Tuning a minibinder against a Butyrivibrio thioredoxin family protein

A methionine near the end of the target's last helix is the landmark of this site, a flexible, greasy side chain with a tyrosine and an arginine one turn away and a beta strand running alongside. The target is a thioredoxin family protein from Butyrivibrio sp., possibly a single domain of it, and the binder is a helical miniprotein of 67 residues. Every structure and every effect on binding here comes from computation, and none has been measured.

Target sequence: MENLSKEESLDALINDSVVMILQFGAVTCAPCKSIKQRIDLWSADHKNVKSRYIDIEEFPMIAEEHGIYSAPAILVFVEGRLTVRKAGYFSLDEVFMQIERYLGMLEE

Starting binder: PPLSPEEREREEREILDAALELMAAVNLEDEPAIERFLRRHPPQRERIRAHLERHAPDEPEALAALA

Co-folded model of the target and the binder:
Amino acid sequence: MENLSKEESLDALINDSVVMILQFGAVTCAPCKSIKQRIDLWSADHKNVKSRYIDIEEFPMIAEEHGIYSAPAILVFVEGRLTVRKAGYFSLDEVFMQIERYLGMLEE
Amino acid sequence: PPLSPEEREREEREILDAALELMAAVNLEDEPAIERFLRRHPPQRERIRAHLERHAPDEPEALAALA
């Protein structure tokens, strides 16, 4: 899972991807490394899924624009549309299941 | 006159996009967005329902919103 770079346009990444997973994190976020690793492992089996890690302190304006004020948080966009928003305590298995439903709809 | 292949593909894409829009609104628990969707898409409601029943049958909240 790659970190968002200052040279990338987040809006372009979202609109150019079938599925985009954004994970918002921070240095002080204890579970963020584990969540990042789980997303990376799961994404390896799903070639239409892209992901970016966004440090809230490095990109505070992006976090604010999306209403993210703490880590961890997950946003999922399907063909540019926000479809999943999780923050605080949440199940990654539920997030992955929801993405798989959207992918199944797109294939037909 | 019957739809051309391009018109048929466009119509099928519109149904898919509408189904995705409704599922997103339901998953986000965005009741205003659900209500706006229902006001905007009444002519295609049954086709959207059929698409959801085939491809997301275990998402009962989206189906219930169309009821």
């Amino acid at each position: 899972m790659e970190n968002l770079s200052k040279e990338e346009s987040l809006d372009a990444l979202i609109n150019d991807s079938v599925v985009m997973i954004l994970q918002f994190g921070a240095v002080t976020c204890a579970p963020c490394k584990s969540i990042k690793q789980r997303i990376d492992l799961w994404s390896a089996d799903h070639k239409n899924v892209k992901s970016r890690y966004i440090d809230i302190e490095e990109f505070p304006m992006i976090a604010e624009e999306h209403g993210i004020y703490s880590a961890p948080a997950i946003l999922v966009f399907v063909e540019g549309r926000l479809t999943v928003r999780k923050a605080g305590y949440f199940s990654l298995d539920e997030v992955f299941m929801q993405i798989e439903r959207y992918l199944g709809m797109l294939e037909e | 006159p019957p739809l051309s292949p391009e018109e048929r593909e466009r119509e099928e894409r519109e149904i898919l996009d509408a189904a995705l829009e409704l599922m997103a609104a339901v998953n986000l628990e965005d009741e205003p967005a659900i209500e706006r969707f229902l006001r905007r898409h009444p002519p295609q409601r049954e086709r959207i329902r059929a698409h959801l029943e085939r491809h997301a049958p275990d998402e009962p909240e989206a189906l219930a919103a169309l009821a």

At the start, binder helix 1 lays Leu16, Leu20 and Met23 against the patch formed by target Tyr102, Met105 and Leu106, while its Ala24 and Leu28 meet the strand. Binder helix 2 and the loop after it reach target Met105, Glu108 and Arg101. Substitutions are always in the binder, and each mutant is built on, and compared with, the best design so far.

1. His51 to Phe and Leu63 to Ile. His51 in helix 2 only grazes target Met105, and Leu63 in helix 3 has no lasting contact. Carrying both, the binder is predicted to bind better, and they are kept. Phe51 rests against target Met105 and Glu108, and binder Met23 and Ala56 reach target Arg101. A nonpolar ring plausibly covers methionine better than histidine does, although Ile63 may share the credit.

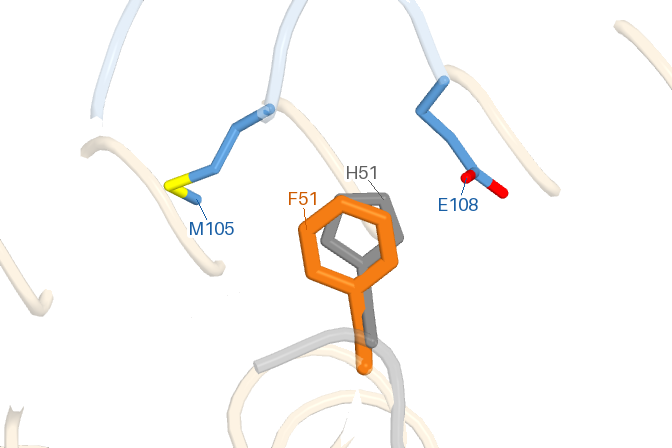
His51 to Phe beside target Met105 and Glu108, with the old side chain gray, the new one orange and target residues blue. These views use one predicted model apiece and draw its polar contacts as dashes; the text counts only contacts that most of the models share.

2. Leu28 to Gly and His41 to Phe. Leu28 lies across the target strand from Leu82 to Arg85, while His41 in helix 2 is off the interface. This mutant is expected to lose much of its affinity and is dropped. No reliable bound arrangement emerges. Glycine removes the side chain covering the strand and tends to loosen helices, making it the likelier culprit.

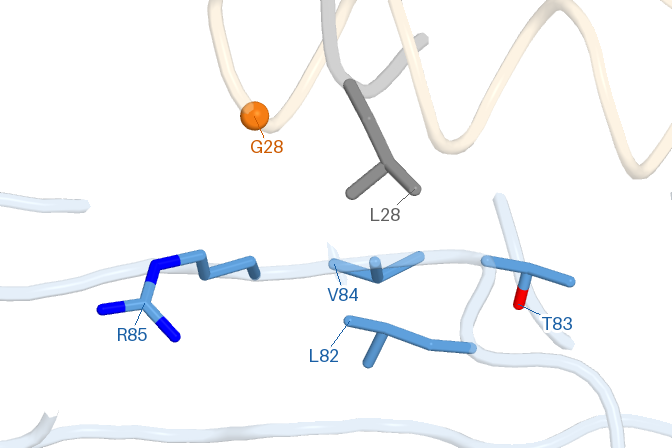
Leu28 to Gly, with target Leu82, Thr83, Val84 and Arg85.

3. Leu20 to Ile, alone. Leu20 sits against target Tyr102 and Met105. The predicted consequence is stronger binding, so Ile20 is carried forward. It touches target Tyr102 and Leu106, while binder Ala24 leaves target Arg81 and gains a backbone hydrogen bond to Tyr102. The two side chains are isomers, so the gain probably comes from shape, with the earlier branch letting helix 1 settle differently against the tyrosine.

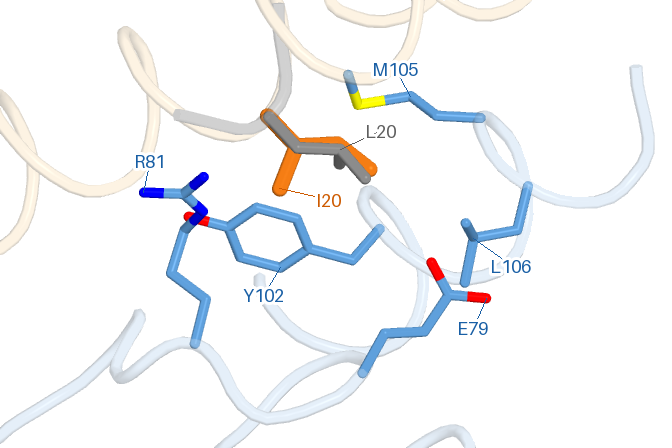
Leu20 to Ile, with target residues including Tyr102, Met105 and Leu106.

4. Glu21 to Asn and Phe51 to Tyr. Glu21 in helix 1 leans on target Arg81, and Phe51 on target Met105 and Glu108. With this pair, modelled binding is badly impaired, and neither stays. Asn21 hydrogen bonds to Arg81 and Tyr51 to the Met105 backbone, but the bond from binder Ala24 to target Tyr102 disappears. New hydrogen bonds may not repay the cost of taking polar groups out of water.

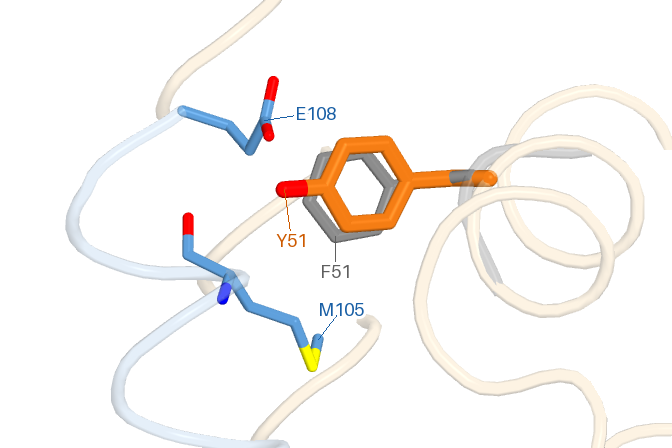
Phe51 to Tyr, with target Met105 and Glu108.

5. Ile20 to Leu, Leu28 to Ile, His55 to Asn and Ala56 to Gly. Ile20 touches target Tyr102 and Leu106, Leu28 covers the strand, and His55 in helix 2 contacts target Met105 and hydrogen bonds to Glu108. Loop residue Ala56 has no steady partner. The mutant is predicted to lose a great deal of affinity and is discarded. Ile28 misses target Arg85, and Asn55 merely rests on Glu108. Undoing the favorable Ile20 probably adds to these losses.

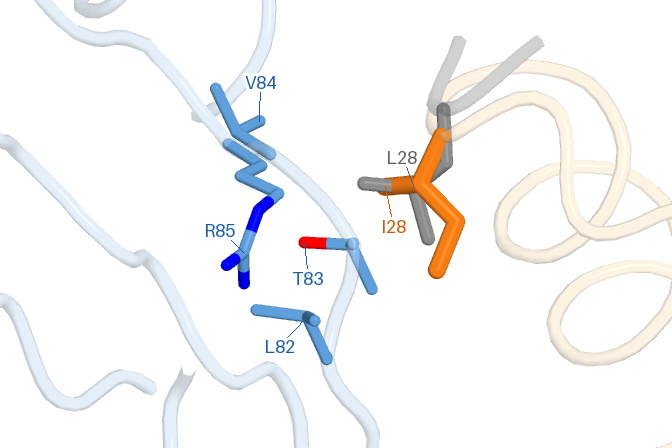
Leu28 to Ile, with target Leu82 through Arg85.

6. Glu21 to Asp and His55 to Asp. Glu21 contacts target Arg81, and His55 contacts target Met105 and Glu108. The computed consequence is greatly weakened binding, so both are rejected. Asp21 forms a salt bridge with Arg81, but Asp55 only brushes Met105, and binder Ala24 loses its bond to target Tyr102. A carboxylate at position 55 is probably unwelcome beside the target's acidic tail.

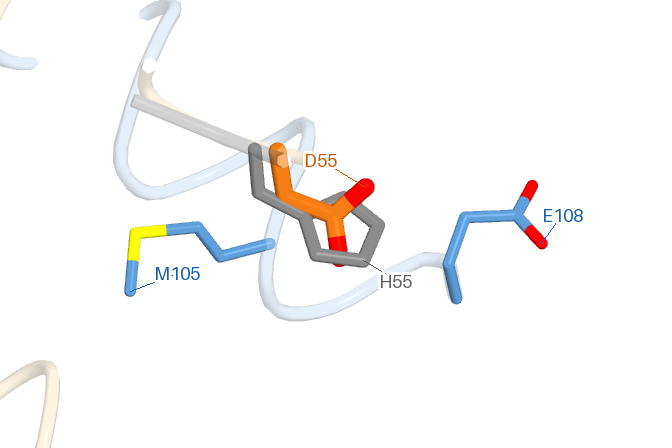
His55 to Asp, with target Met105 and Glu108.

7. Pro32 to Ala and Pro42 to Ala. Both prolines belong to helix 2, and neither holds a contact with the target. Carrying the alanines, the binder is predicted to bind less well, and the prolines stay. The new residues also remain off the interface, yet binder Asn27 gains hydrogen bonds to target Thr83 and Gln98 while binder Ala24 loses its own to Tyr102. Direct contacts do not explain this result, though the binder's shape may shift.

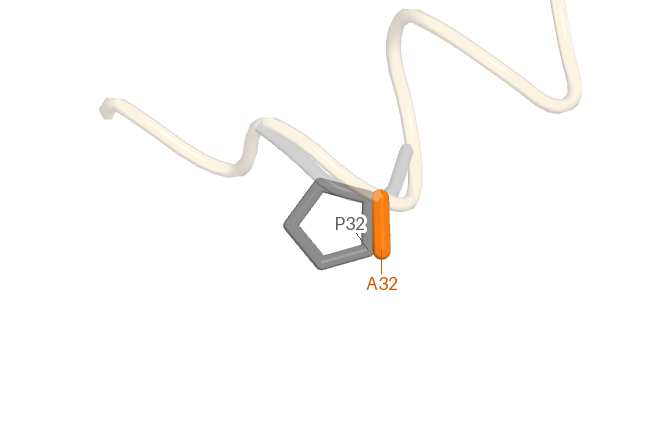
Pro32 to Ala, with no target residue near enough to draw.

8. Ala24 to Met and Glu59 to Asn. Ala24 nestles against target Thr83 with its backbone bonded to Tyr102, and loop residue Glu59 skims target Gln98 and Arg101. This mutant is expected to lose affinity heavily and is set aside. It cannot be placed on the target with confidence. A reasonable guess is that methionine is too long for the space where helix 1 meets the strand.

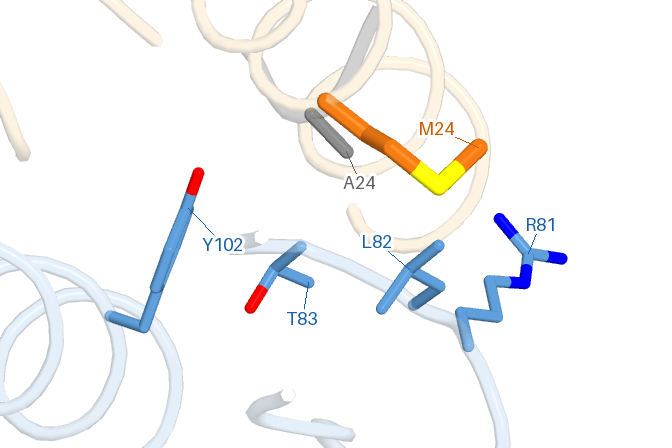
Ala24 to Met, with target Arg81, Leu82, Thr83 and Tyr102.

9. Leu16 to Val and Ala56 to Phe. Leu16 covers target Met105 and Leu106, whereas Ala56 has no lasting contact. The modelled consequence is weaker binding, and neither is kept. Phe56 reaches target Arg101, Tyr102 and Met105, but Val16 hardly reaches its old partners, binder Met23 leaves Met105, and Ala24 loses its hydrogen bond. The ring may be displacing existing contacts while the shorter valine leaves a gap.

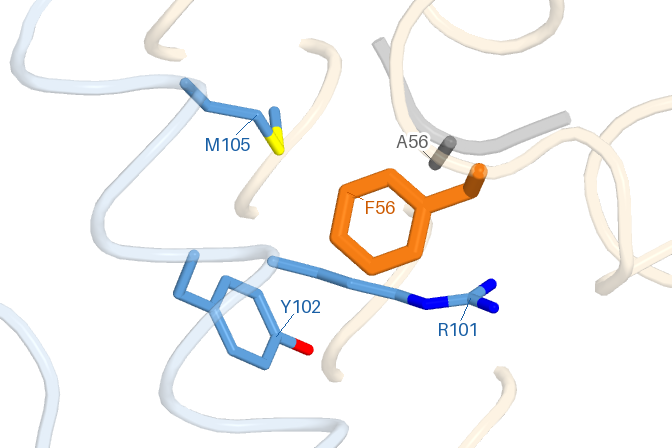
Ala56 to Phe, with target Arg101, Tyr102 and Met105.

10. Ala24 to Gly and Glu59 to Ala. Ala24 meets target Thr83 and Tyr102, and Glu59 lightly touches target Gln98 and Arg101. With these two, predicted binding is severely impaired, and the mutant is dropped. Gly24 keeps the backbone bond to Tyr102 but loses Thr83, while Ala59 rests on Arg101. The methyl at position 24 probably matters for both packing and helix stability, though it is not tested alone.

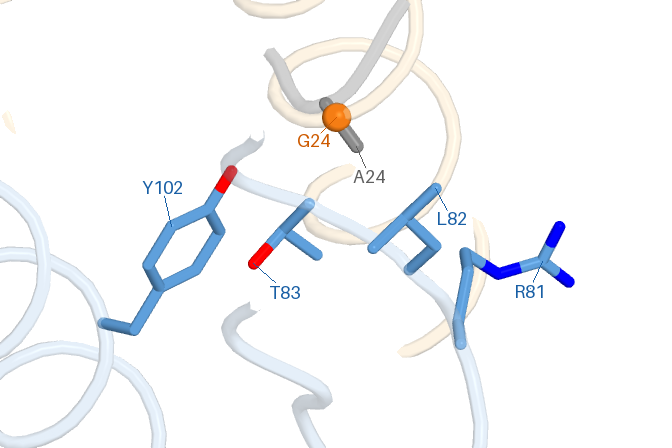
Ala24 to Gly, with target Arg81, Leu82, Thr83 and Tyr102.

11. Arg47 to Lys and His55 to Lys. In helix 2, Arg47 has no steady partner, while His55 lies against target Met105 and bonds to Glu108. The mutant is predicted to gain affinity and becomes the best design so far. Lys55 keeps the Met105 contact and hydrogen bonds to the backbone of target Gly104, Glu107 and Glu108. An amine suits the free carbonyls at a helix end, so Lys55 is a likelier contributor than Lys47, which stays off the interface.

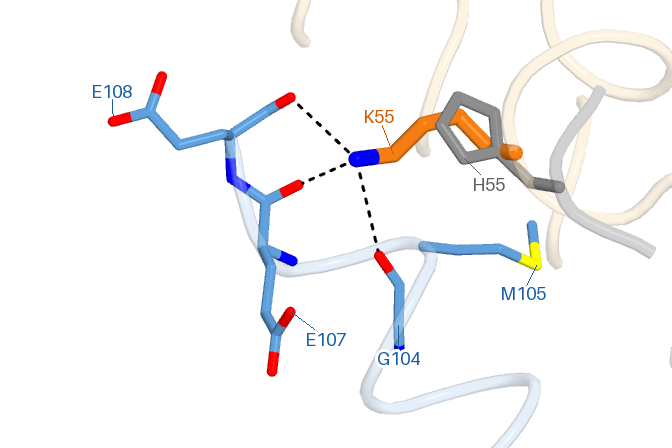
His55 to Lys, with target Gly104, Met105, Glu107 and Glu108.

12. Met23 to Asp and Phe51 to Met. Both original residues touch target Met105, and Met23 also touches Tyr102. The computed consequence is much weaker binding, so neither survives. Asp23 makes a salt bridge with target Arg101 and a hydrogen bond to Tyr102, but Met51 has no stable contact, and binder Glu59 loses its own bridge to Arg101. The polar gains apparently cannot make up for uncovering Met105.

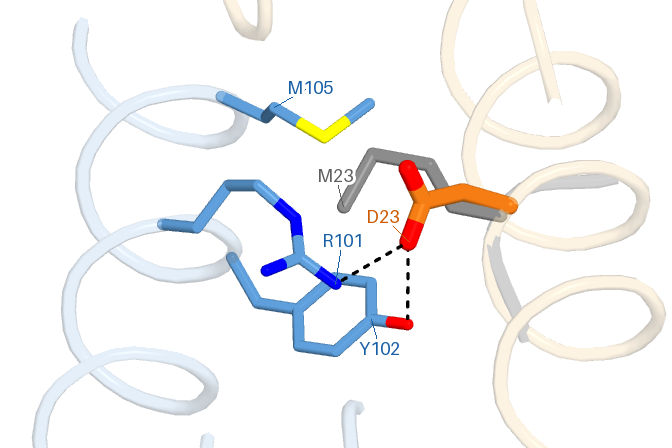
Met23 to Asp, with target Arg101, Tyr102 and Met105.

13. Asp17 to Thr, Leu28 to Phe, Lys47 to Arg and Lys55 to His. Asp17 in helix 1 sits near the like charge of target Glu79, Leu28 covers the strand, Lys47 has no partner, and Lys55 bonds to the target's terminal backbone. Carrying all four, the binder is predicted to be far poorer at binding, and none is adopted. Thr17 skims target Arg81, Phe28 meets the same residues as leucine, and His55 only grazes target Gly104 and Met105. Losing the lysine's hydrogen bonds may outweigh any relief from repulsion.

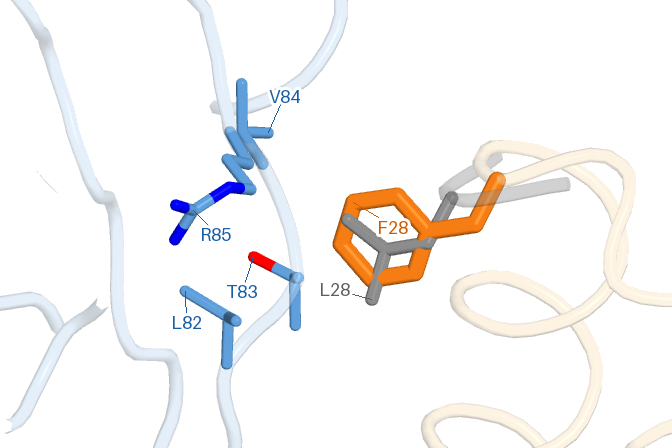
Leu28 to Phe, with target Leu82 through Arg85.

14. Glu12 to Arg, Asn27 to Asp, Glu59 to Ala and Ala67 to Gln. Asn27 in helix 1 hydrogen bonds to target Tyr102, and Glu59 forms a salt bridge with target Arg101. Glu12 in helix 1 and the terminal Ala67 lack steady contacts. The mutant is expected to gain affinity, and all four go forward. Asp27 keeps the Tyr102 bond and lies against target Gln98, while Ala59 nearly lets go of Arg101. Binder Met23 and Asp58 gain backbone hydrogen bonds to Tyr102 and Arg101 respectively, and binder Leu52 meets target Met105. This suggests a closer overall fit, which this mutant alone cannot attribute to one substitution.

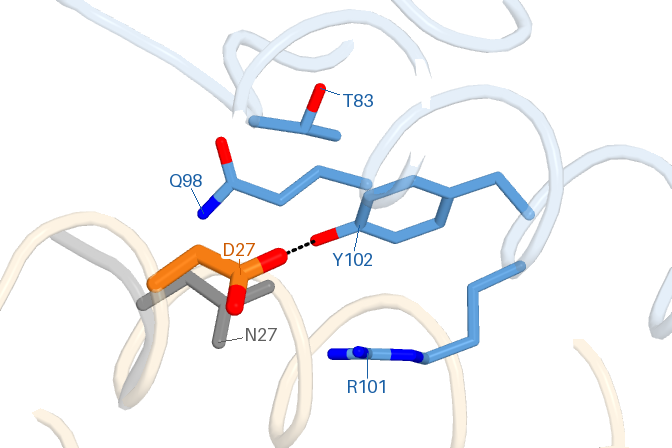
Asn27 to Asp, with target Thr83, Gln98, Arg101 and Tyr102.

15. Asp27 to Asn, alone. Asp27 touches target Gln98 and bonds to Tyr102. The predicted consequence is weakened binding, so aspartate stays. Asn27 makes only glancing contacts, binder Met23 loses its backbone bond to Tyr102, and binder Leu52 and Asp58 give up packing on target Met105 and Arg101. This reversal isolates a contribution from Asp27, perhaps because a carboxylate accepts the tyrosine's hydrogen bond more strongly and complements the nearby arginine.

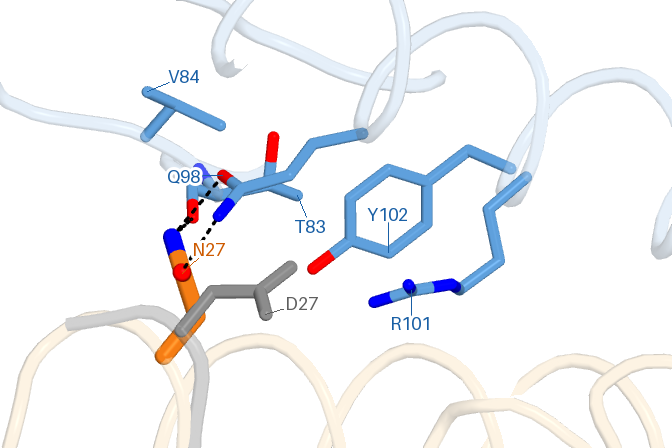
Asp27 to Asn, with target Thr83, Val84, Gln98, Arg101 and Tyr102.

16. Leu16 to Tyr and Leu52 to Phe. Leu16 rests on target Met105 and Leu106, and Leu52 in helix 2 on Met105. With both rings, modelled binding is sharply impaired, and the leucines remain. Those contacts persist and Tyr16 adds a hydrogen bond to target Glu79, but binder Asp27 leaves target Gln98 and binder Lys55 loses its bond to Gly104. The extra bulk may nudge the helices out of position.

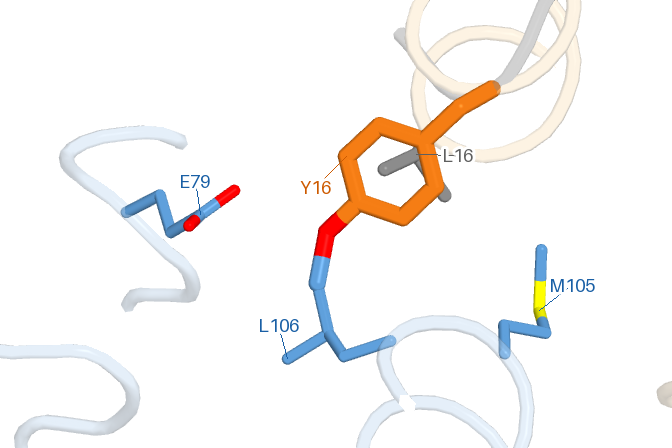
Leu16 to Tyr, with target Glu79, Met105 and Leu106.

17. Arg13 to Phe, Leu16 to Phe, Ala24 to Phe and Asp58 to Ile. Arg13 in helix 1 and Asp58 in the loop form salt bridges with target Glu79 and Arg101 respectively. Leu16 touches target Met105 and Leu106, and Ala24 target Thr83 and Tyr102. The mutant is predicted to suffer a large loss of affinity and is discarded. No trustworthy complex is found. Removing both bridges and crowding position 24 are plausible causes that cannot be separated here.

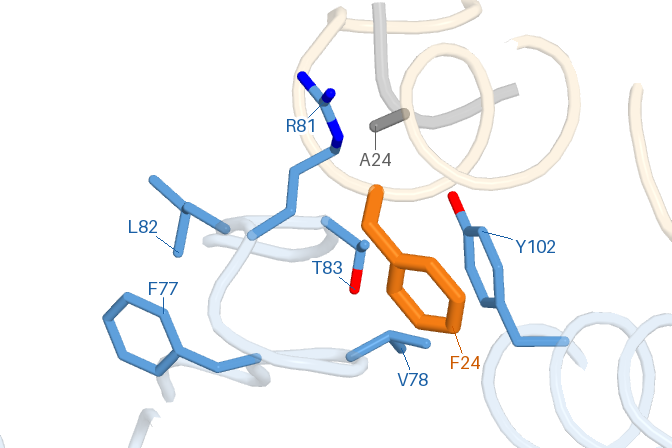
Ala24 to Phe laid onto the earlier design's pose, with target residues including Val78, Arg81, Thr83 and Tyr102.

18. Leu16 to Trp, Leu28 to Trp, Lys55 to Gly and Asp58 to Gln. The leucines cover the target's helix and strand, Lys55 bonds to the backbone of target Gly104 and Glu107, and Asp58 pairs with target Arg101. The computed consequence is far weaker binding, and nothing is retained. The binder's placement is again uncertain. Oversized rings, lost polar anchors or both could be responsible.

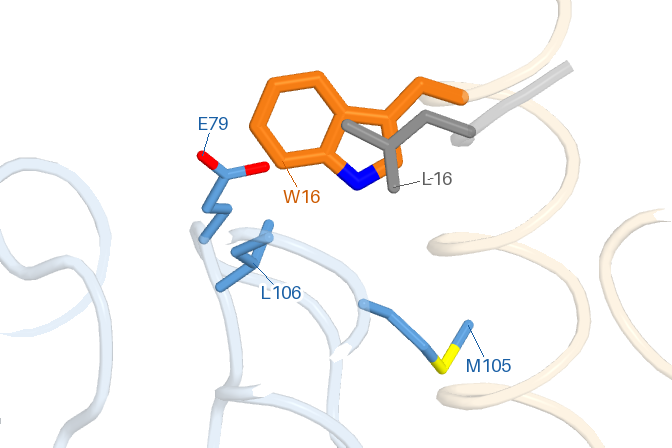
Leu16 to Trp laid onto the earlier design's pose, with target Glu79, Met105 and Leu106.

19. Pro43 to Asp, alone. Pro43 in helix 2 has no lasting contact with the target. Carrying the aspartate, the binder is predicted to be about unchanged in binding, and the best design so far stands. Asp43 also stays off the interface. Binder Lys55 loses its bond to target Gly104, which suggests that this bond by itself is not decisive.

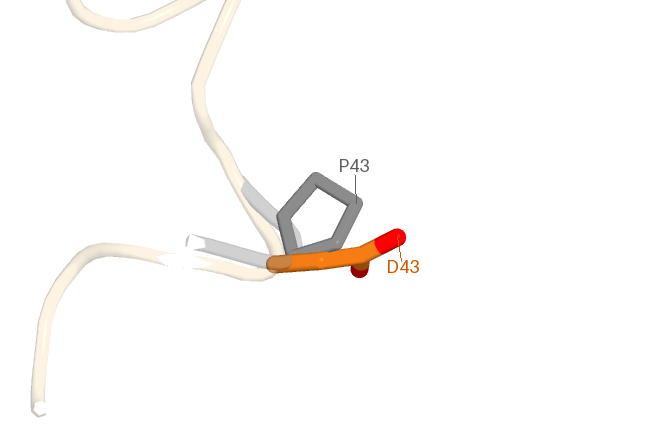
Pro43 to Asp, with no target residue near enough to draw.

The best design overall is mutant 14, predicted to bind far better than the starting binder. It carries Glu12 to Arg, Leu20 to Ile, Asn27 to Asp, Arg47 to Lys, His51 to Phe, His55 to Lys, Glu59 to Ala, Leu63 to Ile and Ala67 to Gln.

Final binder: PPLSPEERERERREILDAAIELMAAVDLEDEPAIERFLRRHPPQREKIRAFLERKAPDAPEAIAALQ

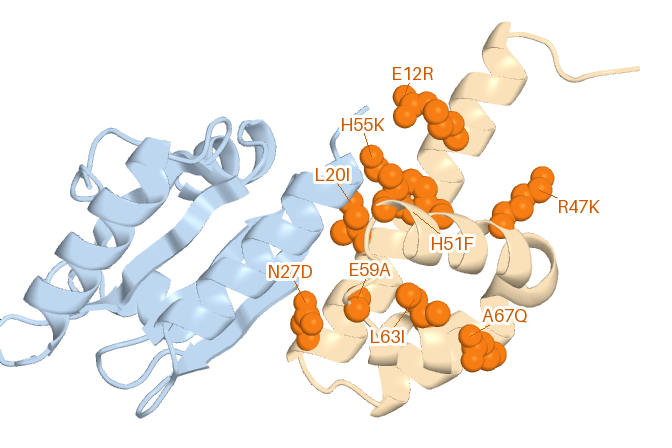
The whole final complex, with the target pale blue, the binder pale orange and side chains that differ from the start as orange spheres.

For this target, the predictions favor a snug nonpolar cover over its Tyr102, Met105 and Leu106, supplied by binder Leu16, Ile20, Met23, Phe51, Leu52 and Ala56. Against the target strand, they favor a small alanine at binder position 24 and a leucine at 28. Around that core they favor well placed charges on the binder: Asp27 at the hydroxyl of target Tyr102, Lys55 at the end of the target helix, and Arg13 and Asp58 opposite target Glu79 and Arg101. Ile20 and Asp27 have the firmest support because single substitutions test them, while the rest is inferred from contacts and combined changes.

The predictions argue against mutants that shrink or enlarge positions 16 and 24, replace Leu28, put an acid at 23 or 55, or strip nonpolar cover from target Met105. An added hydrogen bond or salt bridge is no guarantee of better predicted binding, especially when the existing fit is disturbed to make it.